How does a binder hold on to a surface that is partly oily and partly charged? This site on a T9SS type B sorting domain-containing protein from Flavobacterium mixes aromatic rings and aliphatic side chains with lysines and a glutamate, spread over strands and a loop. Covering the nonpolar parts can pay, but charged groups that lose their water need partners in return.

The binder is a 112-residue nanobody, numbered sequentially along its chain rather than by an antibody scheme. Every structure and outcome here is computed, and none has been confirmed by experiment.

The target sequence: MLIIRITVYDNKGCATVTIPVTVINYPNYFTPNGDDHNEFWNIGDLEKDPNAKNYIFDRYGKLLKQIKPSRSSGWDGTMNAQQLPSTDYWFTVTYTENGEIKEFKAHFSLKR

The starting nanobody: EVQLVESGGGLVQAGGSLRLSCVASGIIDSYGVMAWYRQPPGNERDWVATIIRKDKNYADSVKGRFTVSRDNAKNTLYLQMNSLEPEDTATYYCWDTDNDIWGQGTLVTVSS

Folding the sequences together gives this model.
């Protein structure tokens, strides 16, 4: 997880506020095809946040899976034991930053 | 030990409106995902709507007619159903995805 800083200056060139911005790294795809490589998808960068939750949706916004951010487990591309199609999926991850609940939304590809 | 109780169902003529309520008794993660599902007679439960914080998504069959909302101060999830059709006849359930609990359901019957 990368934190970058944005500083806003007044018209005299003096810094008046610095805003940290969190950058979350996540995999853009996974390949759940039974070869023991890239068999699950998750966000490892947030593993350290015990309150973080990762919600995976289809293109319509139906919840497919709720998972905890982890480097060692994740979504296997199934719902109710049925393999889902090779296409794009969306996620919302909620996490804690500076005592506040934040969210990040993006998408990734399931490739078989 | 969270419990969910749906209410607001009933008999309504096609073209009518109903508002369903789902009241939670217990601690709900106000940042978590809640959903409405419905089970038409003799069929499986079908997804209707999902809400996460302020983001709302709908099944194509109800888009533009139904609106999901939540009032965190009252621990209540709502489903406003407009322009009801006989095909909307079903038992409607709310789902708290984080606790994996369902309400008992409320029956909606839409007559032609």
């Amino acid at each position: 997880m990368l934190i970058i800083r944005i500083t806003v200056y007044d018209n005299k060139g003096c810094a008046t506020v610095t805003i940290p911005v969190t950058v979350i790294n996540y995999p853009n795809y996974f390949t759940p095809n039974g070869d023991d490589h890239n068999e699950f998808w998750n966000i490892g960068d947030l593993e350290k946040d015990p309150n973080a939750k990762n919600y995976i949706f289809d293109r319509y916004g139906k919840l497919l899976k709720q998972i905890k951010p982890s480097r060692s487990s994740g979504w296997d591309g199934t719902m109710n034991a049925q393999q889902l199609p090779s296409t794009d999926y969306w996620f919302t991850v909620t996490y804690t930053e500076n005592g506040e609940i934040k969210e990040f939304k993006a998408h990734f590809s399931l490739k078989r | 030990e969270v419990q969910l109780v749906e209410s607001g169902g009933g008999l309504v003529q096609a073209g009518g409106s109903l508002r369903l309520s789902c009241v939670a008794s217990g601690i709900i993660d106000s940042y978590g995902v809640m959903a409405w599902y419905r089970q038409p007679p003799g069929n499986e439960r079908d997804w209707v709507a999902t809400i996460i914080r302020k983001d709302k998504n709908y099944a194509d069959s109800v888009k533009g007619r139904f609106t999901v909302s939540r009032d965190n101060a009252k621990n209540t999830l709502y489903l406003q159903m407009n322009s009801l059709e006989p095909e909307d006849t079903a038992t409607y359930y709310c789902w708290d995805t984080d606790n994996d609990i369902w309400g008992q359901g409320t029956l909606v019957t839409v007559s032609s």

Each mutant is built on the running best and compared with it. Mutations always refer to the nanobody.

What does p.Tyr31Trp do in CDR1? It gives a better predicted binder and becomes the running best. The tyrosine rests against the target's Ile101, and tryptophan keeps that contact while also reaching Glu103. Its broader ring system probably covers more of this strand surface.

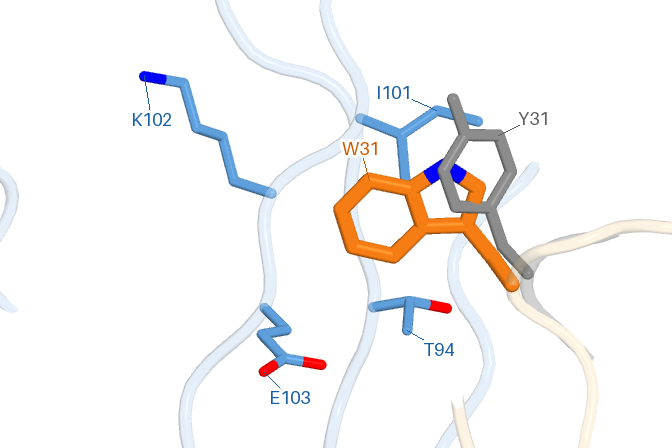
The p.Tyr31Trp site near target Thr94, Ile101, Lys102 and Glu103, with the old side chain gray, the new one orange and target residues blue. Each close-up shows one of several predicted models, with close polar atoms joined by dashes; only those that persist from model to model count as bonds in the text.

How does p.Asp55Thr fare in CDR2? Predicted binding is about the same, so the running best stays. The aspartate forms a salt bridge with the target's Lys105 but sits near the like charge of Glu103. Threonine removes that repulsion and hydrogen-bonds to Lys105 instead, so gain and loss may cancel. The nanobody's Asp98 also loses some packing against target Lys53.

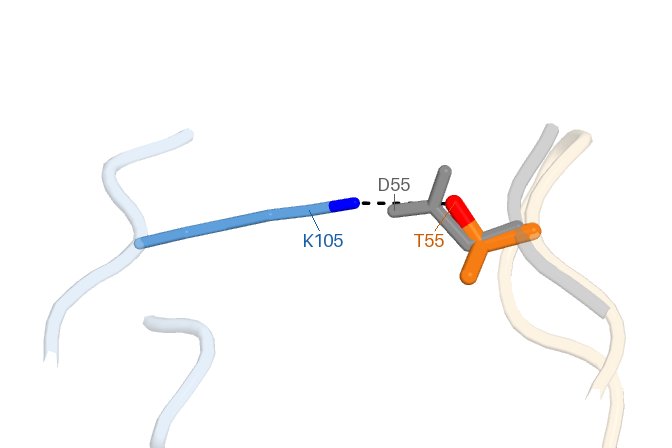
The p.Asp55Thr mutation beside the target's Lys105.

What about p.Asp29Tyr, in CDR1? This mutant is expected to reduce affinity and is dropped. Aspartate pairs with the target's Lys53, while tyrosine finds no lasting partner. The ring apparently offers nothing in exchange for the salt bridge.

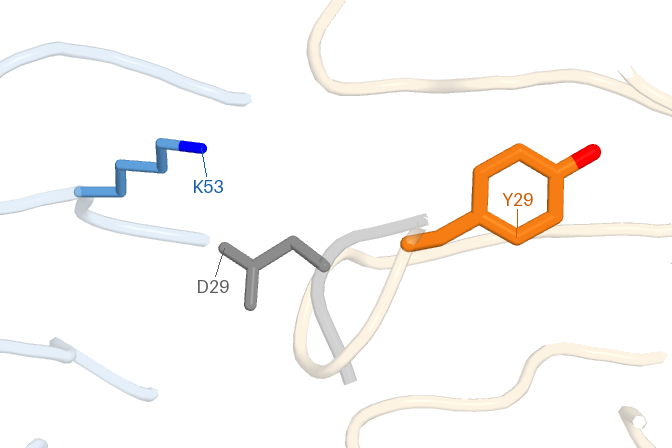
The p.Asp29Tyr mutation with target Lys53.

In CDR3, what is the effect of p.Asp98Gln? By the model, the mutant is far less likely to bind. Asp98 lies against the target's Lys53, forms a salt bridge with it and hydrogen-bonds to Tyr55 and Gln66. With glutamine, the nanobody cannot be placed reliably on the target. A longer, uncharged side chain probably suits this polar cluster badly.

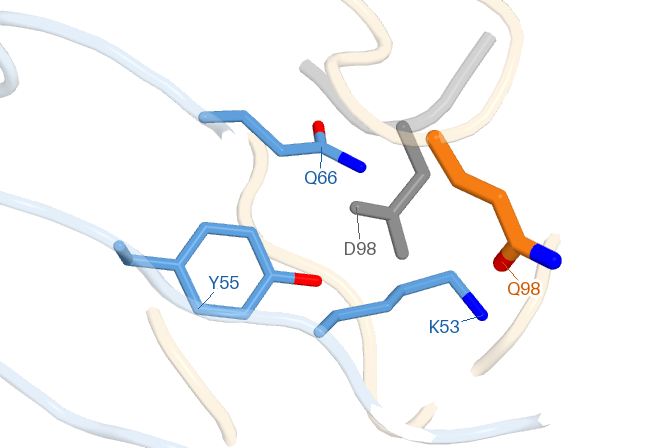
The p.Asp98Gln mutation among target Lys53, Tyr55 and Gln66.

What follows from p.Gly32Ile in CDR1? It is predicted to destabilize the complex severely. Glycine only grazes the target's Tyr55, and the isoleucine mutant has no dependable binding arrangement. A branched side chain may crowd the interface or prevent a loop shape that glycine allows.

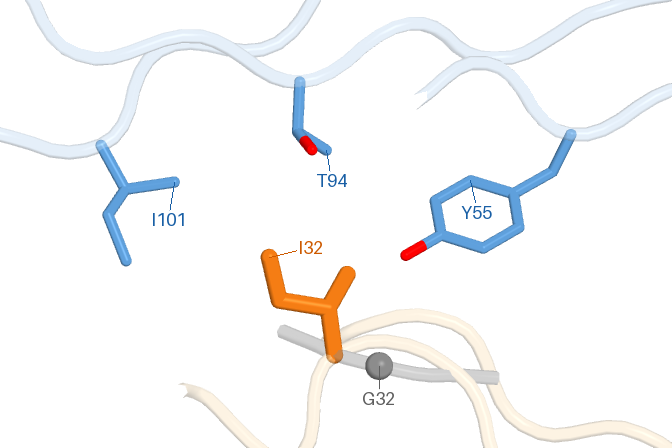
The p.Gly32Ile mutation near target Tyr55, Thr94 and Ile101.

Back in CDR1, how does p.Asp29Arg compare? It is a much poorer predicted binder, and its position on the target becomes uncertain. The mutation replaces the acidic partner of target Lys53 with a long, positive side chain, plausibly turning attraction into repulsion.

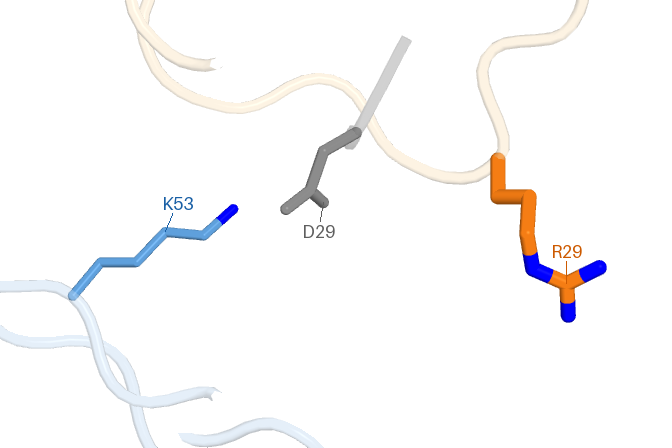
The p.Asp29Arg mutant laid onto the earlier design's pose, with target Lys53.

What happens with p.Trp95Tyr in CDR3? Affinity is expected to fall, so tryptophan stays. Trp95 leans on Leu63 in the target's loop, whereas tyrosine makes no consistent contact. The smaller ring seems unable to reach the leucine and shield it from water.

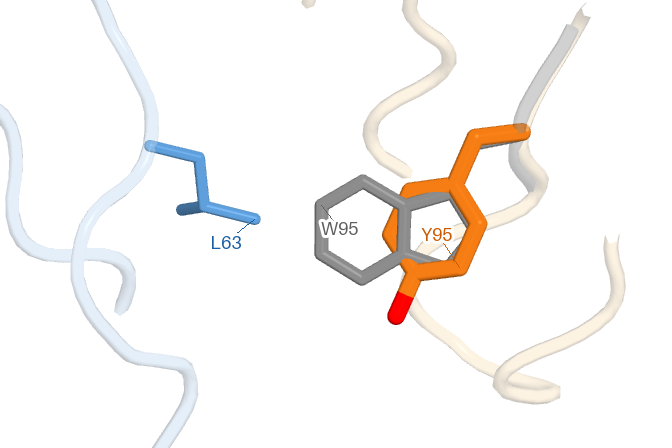
The p.Trp95Tyr mutation next to target Leu63.

Does the isomer swap p.Ile52Leu in CDR2 matter? It is predicted to stabilize the complex, and it joins Trp31 in the running best. Isoleucine touches the target's Tyr55, Phe57 and Thr92, while leucine keeps only Thr92, so the contacts do not explain the gain. Moving the branch away from the backbone may allow a more relaxed fit.

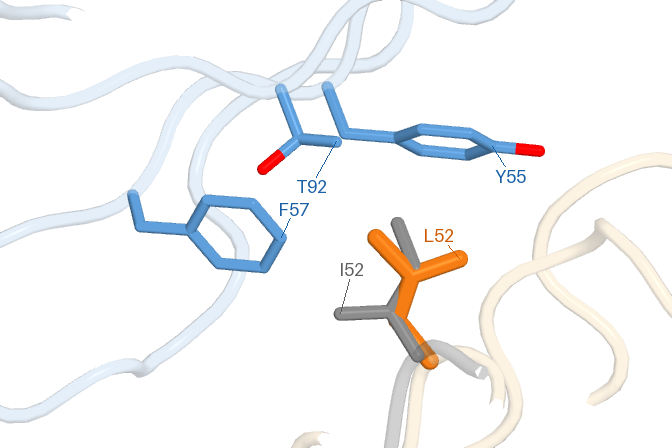
The p.Ile52Leu mutation with target Tyr55, Phe57 and Thr92.

At the same position, what does p.Leu52Asn bring? The model makes this mutant less likely to bind. Asparagine gives up the contact with target Thr92 and only brushes Lys105. Elsewhere, the nanobody's Val33 and Tyr37 pick up contacts with the target's loop at Lys62 and Leu63, and its Asp55 no longer sits close to target Glu103. These shifts do not compensate, perhaps because an amide is a poor cover for the largely nonpolar patch that leucine faces.

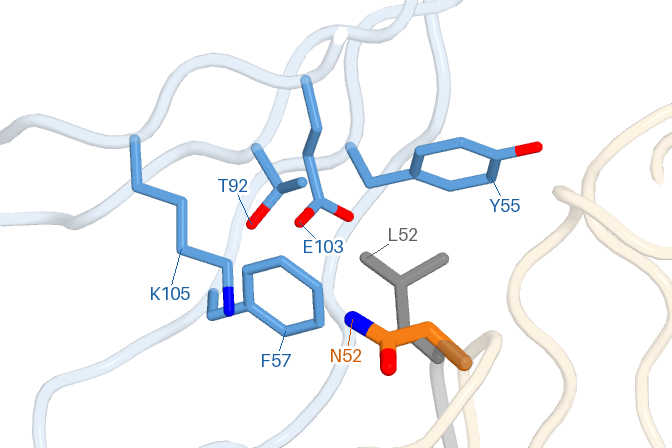
The p.Leu52Asn mutation amid target Tyr55, Phe57, Thr92, Glu103 and Lys105.

And p.Leu52His? It is a poorer predicted binder than the running best. Histidine still meets the target's Thr92, but the nanobody's Trp31 loses touch with target Glu103. A flat, polar ring may fill the space less comfortably than leucine does.

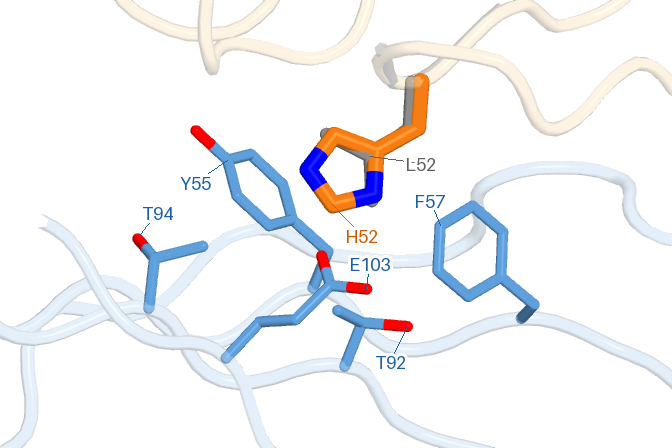
The p.Leu52His mutation with target Tyr55, Phe57, Thr92, Thr94 and Glu103.

Where does p.Leu52Thr land? It is expected to reduce affinity, and leucine is kept. Threonine contacts the target's Phe57 instead of Thr92. The nanobody's Val33, Ala35 and Tyr37 gain contacts with the target's loop, and its Asp55 is again clear of target Glu103. Since the three polar replacements all trail leucine, position 52 appears to prefer a hydrocarbon side chain.

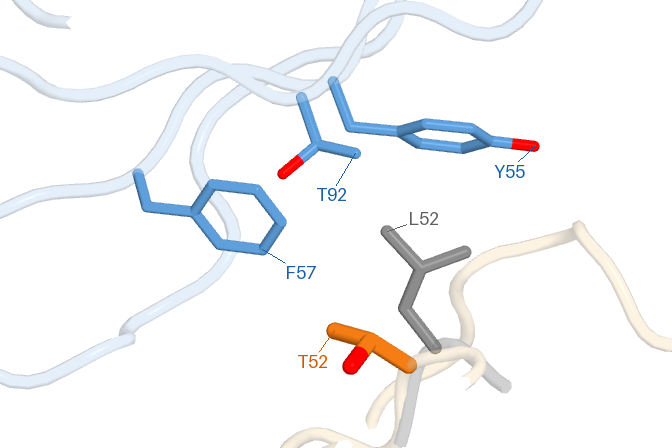
The p.Leu52Thr mutation near target Tyr55, Phe57 and Thr92.

Next door in CDR2, what comes of p.Arg53Lys? The complex is predicted to be less stable. Arginine makes only glancing contact with the target's Glu103 in the running best, and lysine makes none that persists. Both are positive, so arginine's longer reach and broad guanidinium group may be the difference.

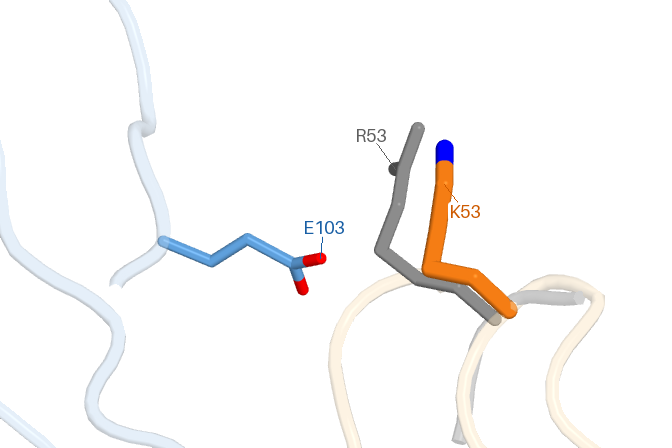
The p.Arg53Lys mutation opposite target Glu103.

How does the nanobody respond to p.Thr50Ser in CDR2? It becomes less likely to bind, by the model. Threonine hydrogen-bonds to the backbone of the target's Gly61, whereas serine hardly meets that residue despite keeping a hydroxyl. The missing methyl group may have filled space or steadied the side chain.

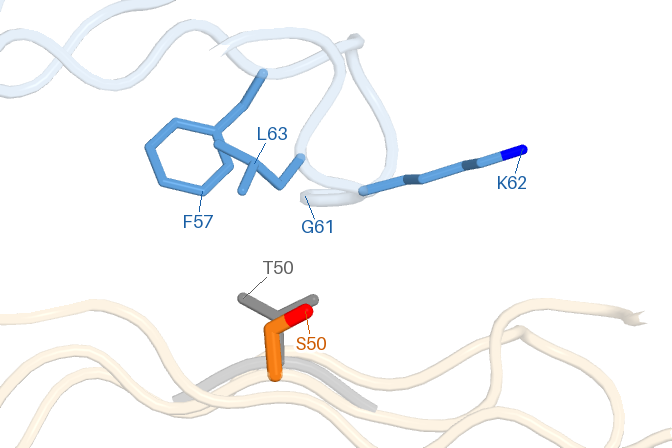
The p.Thr50Ser mutation with target Phe57, Gly61, Lys62 and Leu63.

What does the pair p.Asn57Lys/p.Asp98Tyr do across CDR2 and CDR3? It is expected to reduce affinity sharply, and no trustworthy complex emerges. In the running best, Asn57 rests on the target's Gly61 and Asp98 links target Lys53, Tyr55 and Gln66. Adding a positive charge and removing a negative one may sit badly with this lysine-rich site, but the two effects cannot be separated.

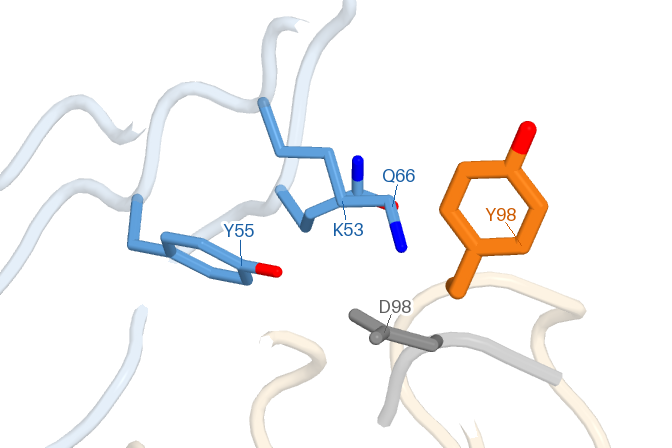
The p.Asp98Tyr half of the pair, with target Lys53, Tyr55 and Gln66.

What is the result of p.Thr50Tyr? This is a far poorer predicted binder. Threonine's hydrogen bond to the target's Gly61 backbone gives way to a mutant with no settled placement. A large, rigid ring is probably too much for the space beside the target's loop.

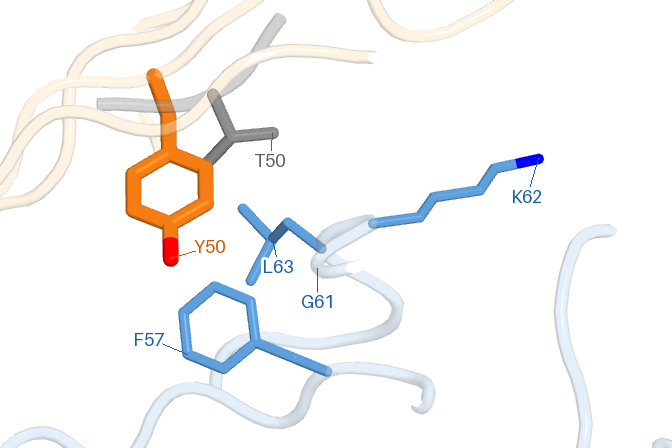
The p.Thr50Tyr mutation by target Phe57, Gly61, Lys62 and Leu63.

How do p.Tyr58Arg/p.Asp98Phe, in CDR2 and CDR3, behave together? They are predicted to destabilize the complex greatly. Position 58 only skims the target's Tyr60 with either side chain. Phenylalanine lies against target Lys53 but cannot make aspartate's salt bridge or hydrogen bonds. New links from the nanobody's Val33, Arg53 and Thr97 to target Leu63, Glu103 and Gln66, respectively, do not make up for it. The lost polar network is a likely cause, though neither mutation is tested alone.

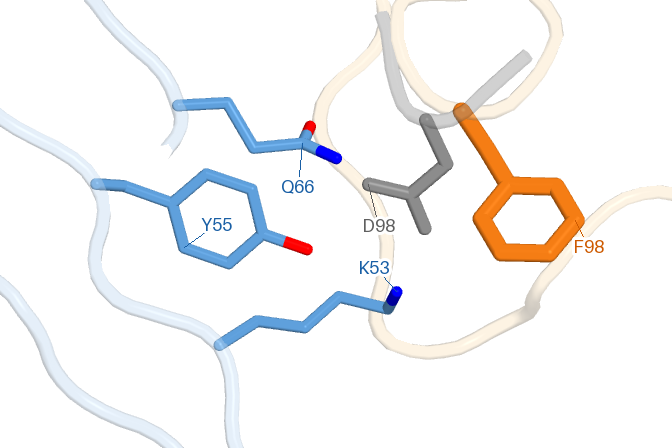
The p.Asp98Phe half of the pair, with target Lys53, Tyr55 and Gln66.

What about the single change p.Asp98Asn? Expected affinity drops, so aspartate remains. Asparagine keeps the hydrogen bonds to the target's Tyr55 and Gln66 and touches Lys53, but forms no salt bridge. The nanobody's Arg53 engages target Glu103 while its Trp31 lets go of it, and its Val33 reaches target Leu63. Because the shape is nearly unchanged, the loss suggests that charge matters. Glutamine's heavier penalty suggests that length matters too.

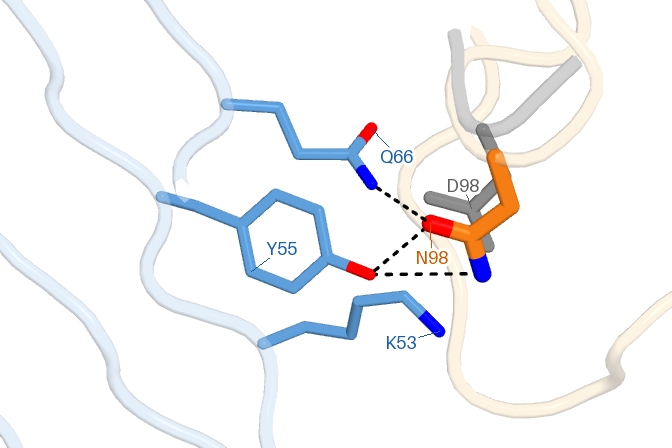
The p.Asp98Asn mutation among target Lys53, Tyr55 and Gln66.

What happens when p.Asp29Thr/p.Thr50Leu changes CDR1 and CDR2 at once? The pair is expected to enhance affinity, and both mutations enter the running best. Thr29 gives up the salt bridge with the target's Lys53 and has no regular contact. Leu50 trades the hydrogen bond to target Gly61 for packing against Phe57, Lys62 and Leu63, and the nanobody's Asn57 now bonds to that Gly61 backbone. Its Val33 also reaches target Leu63, and its Arg53 pairs with target Glu103 as Trp31 loses that contact. Leucine may fill a nonpolar space that is too tight for tyrosine, but the credit belongs to the pair.

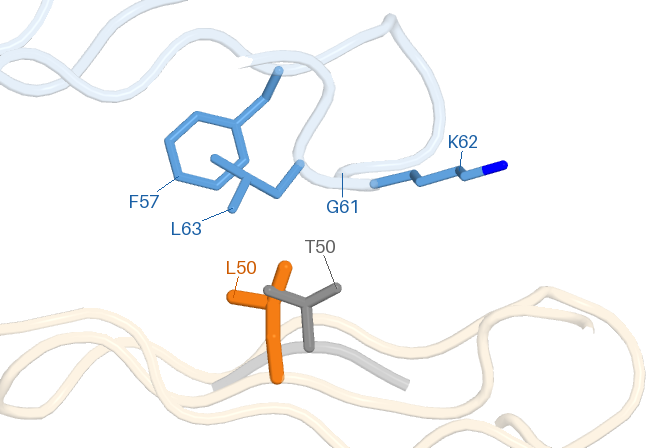
The p.Thr50Leu half of the pair, with target Phe57, Gly61, Lys62 and Leu63.

On this background, what does p.Gly32Val do in CDR1? It yields a poorer predicted binder and is not kept. Valine presses against the target's Tyr55, which glycine scarcely reaches, and the nanobody's Leu52 and Arg53 gain contacts with target Phe57 and the Ile101 backbone. However, its Trp31, Val33 and Leu50 lose target Ile101, Leu63 and Lys62, respectively. As may be true of isoleucine, a branched side chain here seems to unseat the surrounding interface.

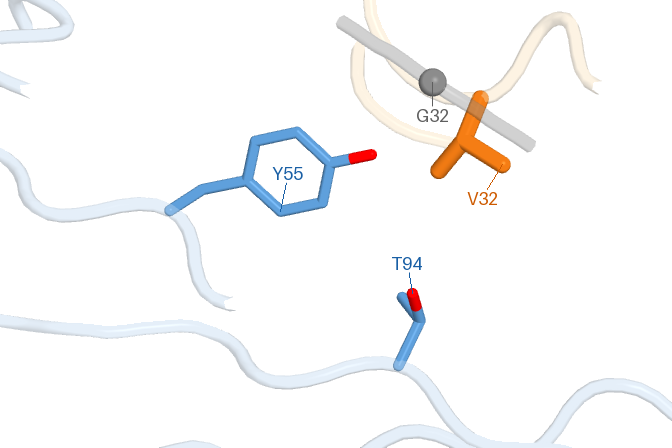
The p.Gly32Val mutation near target Tyr55 and Thr94.

The best design overall carries p.Asp29Thr/p.Tyr31Trp/p.Thr50Leu/p.Ile52Leu. It is a far better predicted binder than the starting nanobody, although its modelled interface is only moderately confident.

Its sequence: EVQLVESGGGLVQAGGSLRLSCVASGIITSWGVMAWYRQPPGNERDWVALILRKDKNYADSVKGRFTVSRDNAKNTLYLQMNSLEPEDTATYYCWDTDNDIWGQGTLVTVSS

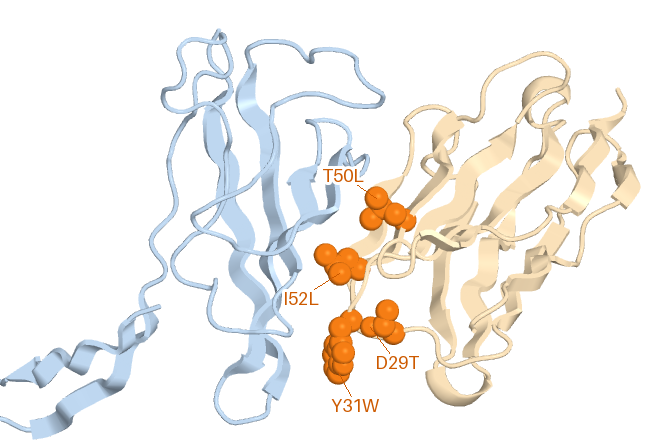
The whole final complex, with the target pale blue, the nanobody pale orange and the side chains that differ from the start as orange spheres.

So what does this target want from a binder? The predictions favor well-fitted nonpolar side chains over its strands and loop. In the final model, the nanobody's Trp31 covers target Ile101, Leu52 meets target Tyr55 and Thr92, and Val33 spans target Tyr55 and Leu63. Leu50, favored in combination with Thr29, fits against target Phe57, Lys62 and Leu63. The nanobody's Trp47, Asn57 and Thr97 also hold the target's loop, and tryptophan is preferred to tyrosine at position 95.

Among the polar contacts, the predictions favor arginine at nanobody position 53, facing target Glu103, and a short, acidic side chain at 98. That aspartate outperforms both amides, though in the final model it retains only its hydrogen bond to target Tyr55. Nanobody position 55 can meet target Lys105 with either aspartate or threonine, and the salt bridge from position 29 can be spared, at least alongside Leu50.

What the predictions disfavor on the nanobody is a branched replacement for Gly32, arginine or tyrosine at 29, serine or tyrosine at 50, a polar side chain at 52, and loss of the aspartate at 98.